Residue replacements in a nanobody designed against a PadR family regulator

The nanobody covered a surface of the Couchioplanes caeruleus PadR family transcriptional regulator made of helices, strands and a connecting loop, where aromatic and aliphatic side chains lay among charged ones. All structures were computed, and every effect on binding was judged from a prediction of the interface, not measured.

Target sequence: MDTTQLLKGVLDLAVLAALREDDGYGYDILRRLRTAGLAEVGDASVYGTLRRLFNAGLLNTYVVPSIEGPHRKYYALNSAGQAELERSGKIWNEFASTMNDLLCERGTA

Starting nanobody: QVQLQESGGGLVQPGGSLRLSCAASGSIAHLLSMGWYRQPPGKQREWVATIFDDGGIFYADSVKGRFAISRDNAKNTVYLQMNDLKPEDTAVYYCNAEAISRTSWGQGTQVTVSS

Folding the sequences together gives this model.
Amino acid sequence: MDTTQLLKGVLDLAVLAALREDDGYGYDILRRLRTAGLAEVGDASVYGTLRRLFNAGLLNTYVVPSIEGPHRKYYALNSAGQAELERSGKIWNEFASTMNDLLCERGTA
Amino acid sequence: QVQLQESGGGLVQPGGSLRLSCAASGSIAHLLSMGWYRQPPGKQREWVATIFDDGGIFYADSVKGRFAISRDNAKNTVYLQMNDLKPEDTAVYYCNAEAISRTSWGQGTQVTVSS
């Protein structure tokens, strides 16, 4: 199992988390994920995840028009998206705790 | 990589029409938008129209009501129908494509509106 396979399981949650505090266009979101340490995330993965989350009703979109530069589509968590971030975050925390326990040899208890 | 090939430019009289085409190839599965820019003689490149992956369409004020952008997904081609052309529409027209982290440009096609 490599990092790319791990990312497939958690990328929805990661993108929801990247939008928690601020809206973003696609490049913003890619950069936030890479800066957080997901250096191998690429264009196709971010695009596919944003499309999936939007189709699931978890994101709103809007376009910022520009006379001189490219128009950009921004993504924002809607209320359903914020609820899903909280729900999936809890599931992740429980899963991560279980995996950490399994990967460590326990002492005595 | 995305490769873009424009076509359909030419010489036309004022009030005439042209249809530009931009065929996209290469890594095109995940484009956010495609659009058209133009560079009039001696001026900076300016935005004309954009079509997004969800079908949203936007135009510069100078072309609203005269130009229409459309996309044929089966051919991976974007069109610019230009009607009621004016001498100020004379420019090199460039196709553009946006992905998450990359912008791609065509080589351009000349449109000349002259009596």

Residues were numbered sequentially along each chain, not by an antibody scheme. All replacements were in the nanobody, and each variant was compared with its parent, the best design up to that point.

Variant 1 carried F52Q, D53Y, E98Y and I100M. In CDR2, Phe52 had rested on target Val63, His71 and Lys73, while Asp53 hydrogen-bonded to target Tyr47 and formed a salt bridge with Lys73. In CDR3, Glu98 had touched target Pro70, and Ile100 target Gly26, Leu30, Asp43 and Tyr47. The result was a large predicted loss. No reliable pose emerged, possibly because both loops were disturbed at once.

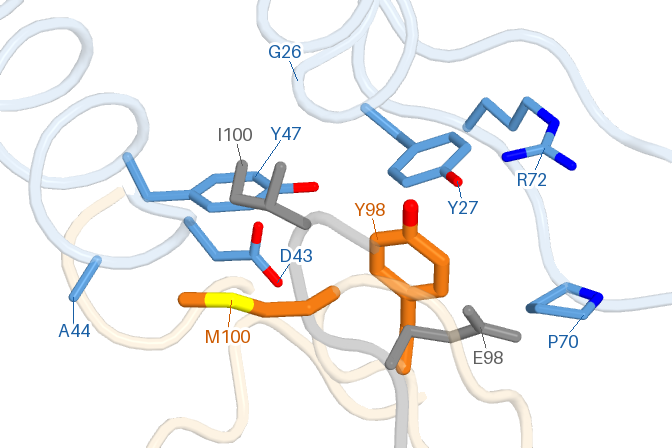
I100M and E98Y near target Tyr47 and Pro70, with old side chains gray, new ones orange and target residues blue. In every panel, a dashed line is a polar contact in that particular model; the text follows the consensus of the predictions, so the two can differ.

Variant 2 combined L31V, at a CDR1 leucine that had grazed target Tyr47, with F52W and D53Y at the pair contacting target Lys73. It was far inferior by the score. Its placement was uncertain, but tyrosine could not have kept the aspartate's salt bridge.

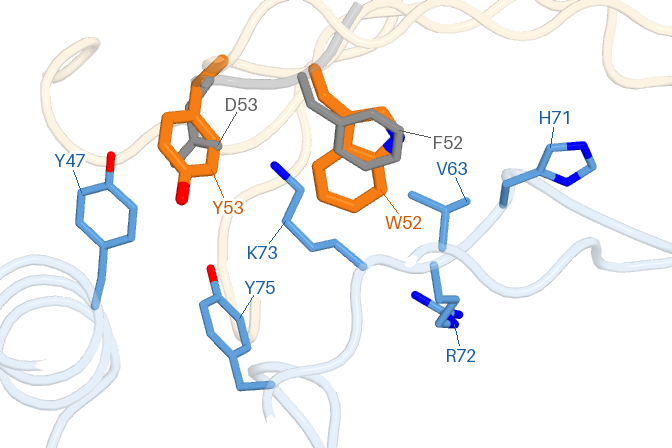
F52W and D53Y beside target Tyr47, Val63, His71 and Lys73.

In variant 3, L32M altered a CDR1 leucine lying against target Tyr47, alongside F52N, E98Y and I100L. The set was predicted to destabilize the complex greatly. No contacts could be assigned, although a small, polar asparagine was probably a poor substitute for the Phe52 ring.

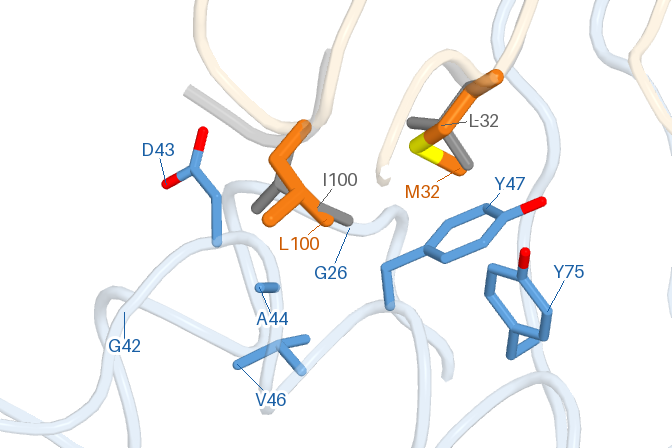
I100L and L32M, overlaid on the parent's pose, near target Gly26, Asp43 and Tyr47.

Variant 4 introduced L31I, F52A and D53E where the nanobody met target Tyr47, Val63, His71 and Lys73. A large predicted loss followed, with no dependable pose. Glutamate kept the negative charge, which suggested that charge could not make up for altered reach or a missing ring.

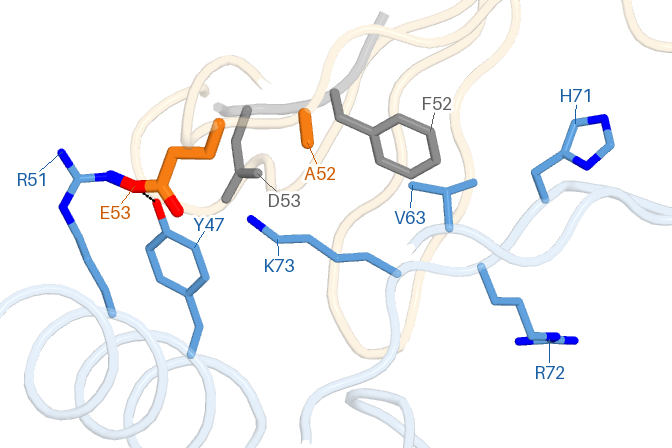
D53E and F52A among target Tyr47, Val63, His71 and Lys73.

Variant 5 comprised D53S, F58E, E98R and S101D. Phe58 in CDR2 had leaned on target Val63, and Ser101 in CDR3 had touched target Tyr27 and hydrogen-bonded to target Asp43. By the score it was much inferior. The binding geometry was unresolved, though an aspartate at 101 might have been repelled by Asp43.

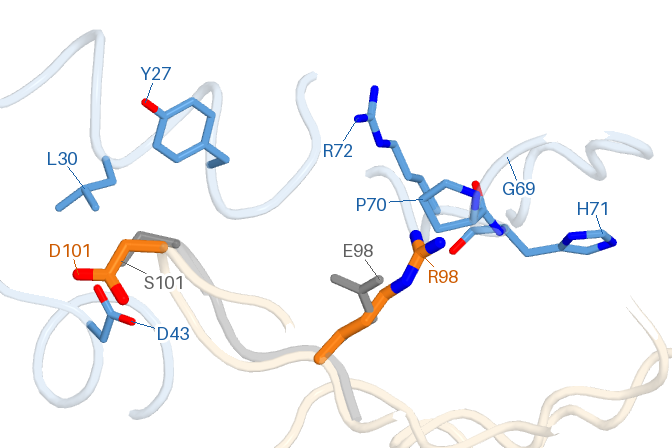
E98R and S101D, overlaid on the parent's pose, near target Tyr27, Asp43 and Pro70.

Variant 6 contained H30F, M34V, G56L and F58Y. His30 in CDR1 had contacted target Ala44 and Tyr47, and Phe58 target Val63, whereas Met34 and Gly56 had no lasting partner. Predicted stability was essentially unchanged, so the parent was kept. Both new rings preserved the old contacts, apparently as equivalent aromatic surfaces. Ile100 gained a backbone hydrogen bond to target Tyr27 and contact with target Val46, without evident benefit.

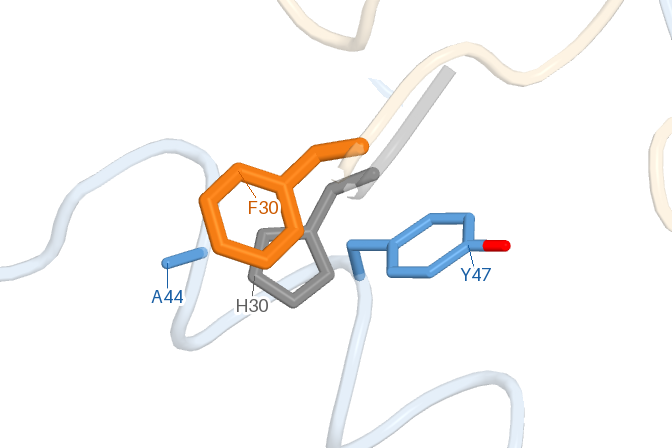
H30F beside target Ala44 and Tyr47.

In variant 7, D53K and S101D changed the partners of target Lys73 and Asp43, and R102K changed a CDR3 residue with no persistent contact. These replacements were predicted to destabilize the complex severely. No trustworthy pose was found, plausibly because like charges would have faced each other at both sites.

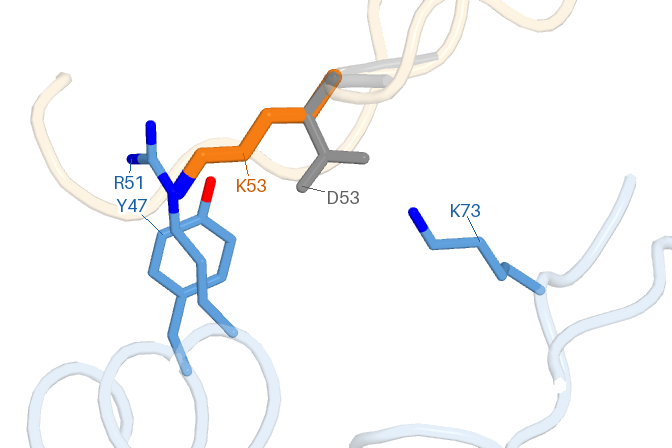
D53K, overlaid on the parent's pose, near target Tyr47, Arg51 and Lys73.

Variant 8 joined H30N and L32E, at two residues that had packed against target Tyr47, with R102Y. It was superior by the score and became the parent. Glu32 still lay against Tyr47, but also reached target Lys73 and hydrogen-bonded to target Tyr75. Asn30 retained only target Ala44, and Tyr102 brushed target Asp43. Framework Tyr37 and Trp47 picked up target Pro70 and Gly69, respectively, while Ile100 exchanged target Leu30 for Val46. A carboxylate probably suited the nearby lysine and hydroxyl better than leucine had, although L32E was not tested alone.

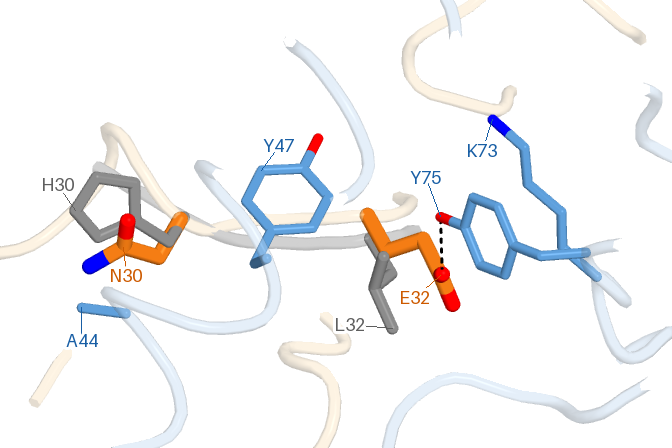
L32E and H30N with target Ala44, Tyr47, Lys73 and Tyr75.

Variant 9 applied N30S, L31S, F58N and I100P to this parent. Asn30 had touched target Ala44, the Leu31 backbone had hydrogen-bonded to target Tyr47, Phe58 had covered target Val63 and His71, and Ile100 had sat against the helices. The predicted loss was large. The pose was undetermined, perhaps because hydrophobic surface was removed and proline constrained CDR3.

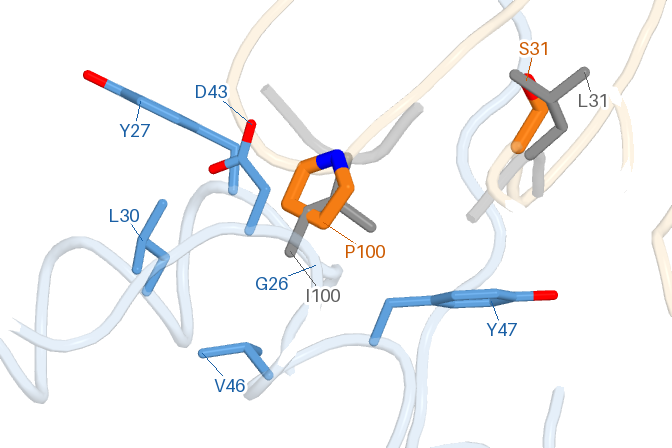
I100P and L31S near target Gly26, Asp43, Val46 and Tyr47.

N30D, F58S and S101Q made up variant 10, replacing neighbors of target Ala44, Val63 and Asp43, respectively. It proved far inferior by the score and could not be positioned reliably. Serine may have been too small at 58, and glutamine too long at 101.

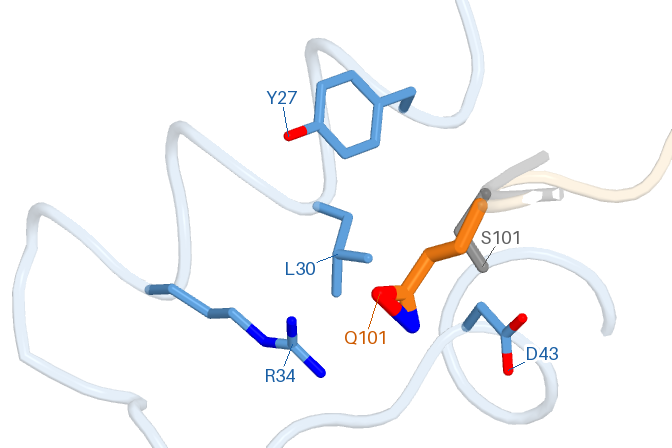
S101Q near target Tyr27, Leu30, Arg34 and Asp43.

Variant 11 carried L31F, F52W, F58N and Y102K, altering both rings that had covered target Val63 and His71. Strong destabilization of the complex was predicted. Phe31 kept the backbone bond to target Tyr47, Trp52 added target Arg72, and Ala29 gained a backbone bond to target Arg51. However, Asn58 scarcely reached Val63, Lys102 had no stable partner, and Asn30, Trp47 and Ser101 each lost some packing. These losses seemingly outweighed the additions.

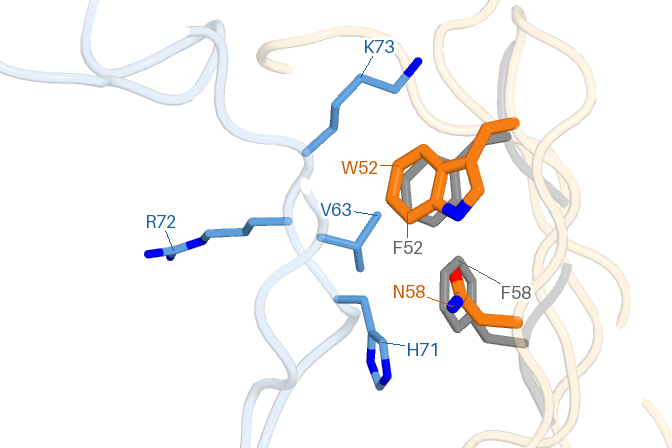
F52W and F58N with target Val63, His71, Arg72 and Lys73.

In variant 12, N30H, F52M and S101L replaced residues facing target Ala44, the strand region and Asp43, respectively. This gave a large predicted loss. Met52 held only target Lys73, and Glu32 lost target Lys73 and Tyr75. Leu101 packed against target Tyr27, Leu30 and Asp43 without serine's hydrogen bond. Extra nonpolar contact on the helices apparently could not repay the missing ring and polar bonds.

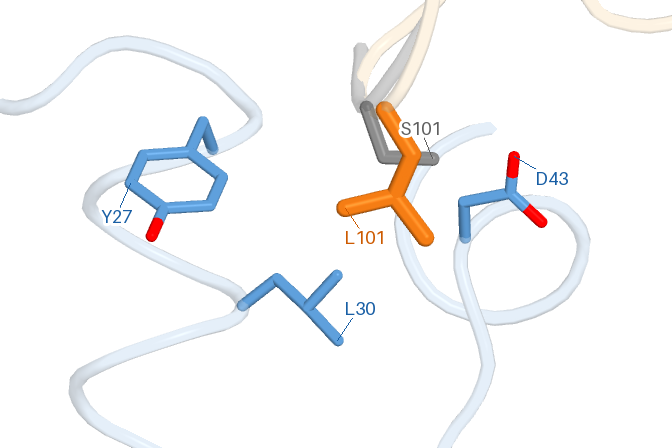
S101L beside target Tyr27, Leu30 and Asp43.

Variant 13 combined L31F and F58W with E32M, at the glutamate bonded to target Tyr75. By the score it was markedly inferior. Met32 touched target Gly26 and Tyr47 but neither Lys73 nor Tyr75, Phe31 only skimmed Tyr47, and the framework contacts gained in variant 8 disappeared. Since Trp58 kept its predecessor's partners, the lost CDR1 hydrogen bonds offered the likelier explanation.

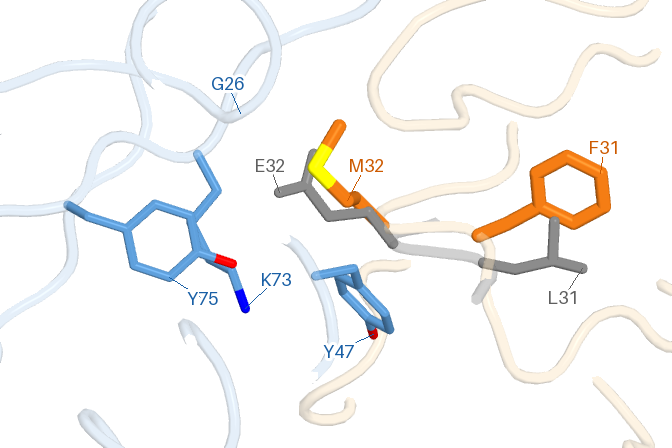
E32M and L31F with target Gly26, Tyr47, Lys73 and Tyr75.

Variant 14 brought N30D and S101R to residues contacting the target helices, and F52W and F58Y to the rings on target Val63 and His71. The combination was predicted to destabilize the complex substantially. No credible pose resulted; arginine, though opposite in charge to target Asp43, may have been too bulky.

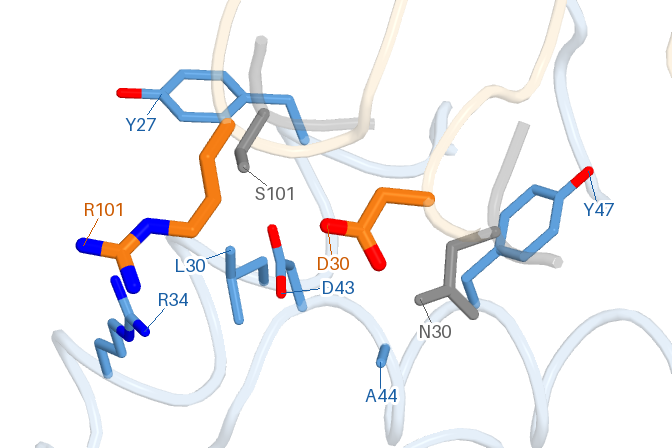
S101R and N30D near target Tyr27, Asp43, Ala44 and Tyr47.

Variant 15 contained D53T, F58W and S101Y, at partners of target Lys73, Val63 and Asp43, respectively. The outcome was a heavy predicted loss. Contacts remained uncertain, but removal of the salt bridge and crowding at 101 were plausible causes.

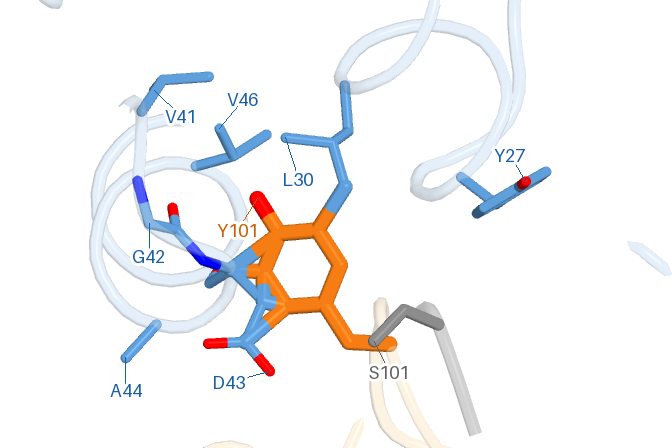
S101Y near target Tyr27, Leu30, Asp43 and Val46.

Variant 16 introduced I28T, L31F, E98Q and T103S. Leu31 had bonded to target Tyr47 through its backbone, Glu98 had only grazed target Pro70, and Ile28 and Thr103 had no regular contact. The set was predicted to stabilize the complex and was retained. Phe31 kept the backbone bond, the other three new residues made no consistent contact, and packing against target Asp43 passed from Ser101 to Tyr102. These small shifts did not explain the gain.

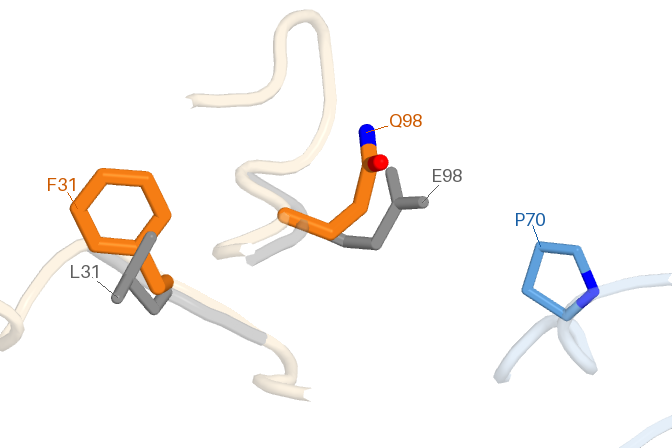
L31F and E98Q, shown with target Pro70.

Variant 16 was the best design overall and far superior to the start by the score. It carried I28T, H30N, L31F, L32E, E98Q, R102Y and T103S.

Final nanobody: QVQLQESGGGLVQPGGSLRLSCAASGSTANFESMGWYRQPPGKQREWVATIFDDGGIFYADSVKGRFAISRDNAKNTVYLQMNDLKPEDTAVYYCNAQAISYSSWGQGTQVTVSS

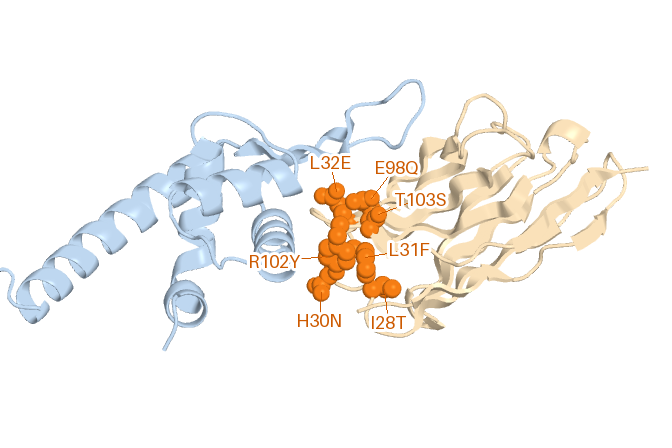
The whole final complex, with the target pale blue, the nanobody pale orange and side chains differing from the start as orange spheres.

Because replacements always came in groups, preferences at single positions remained inferences. The predictions favored acidic nanobody residues around target Lys73: Asp53 and Asp54 formed salt bridges to it, while Asp53 and Glu32 hydrogen-bonded to target Tyr47 and Tyr75, respectively. They also favored aromatic cover for the strands and loop, with Phe52 and Phe58 on target Val63 and His71, and framework Tyr37 and Trp47 around target Pro70. Tyrosine at 58 was tolerated in one combination. On the helices, they favored a branched hydrophobic Ile100 and a small Ser101 hydrogen-bonded to target Asp43, with Tyr102 alongside. Position 31 bonded through its backbone with either leucine or phenylalanine.

The predictions disfavored every variant that replaced Phe52, Asp53, Ile100 or Ser101, even conservatively. They likewise argued against nonaromatic polar residues at 58, loss of the carboxylate at 32, added bulk at 101, and like charges opposite target Lys73 or Asp43.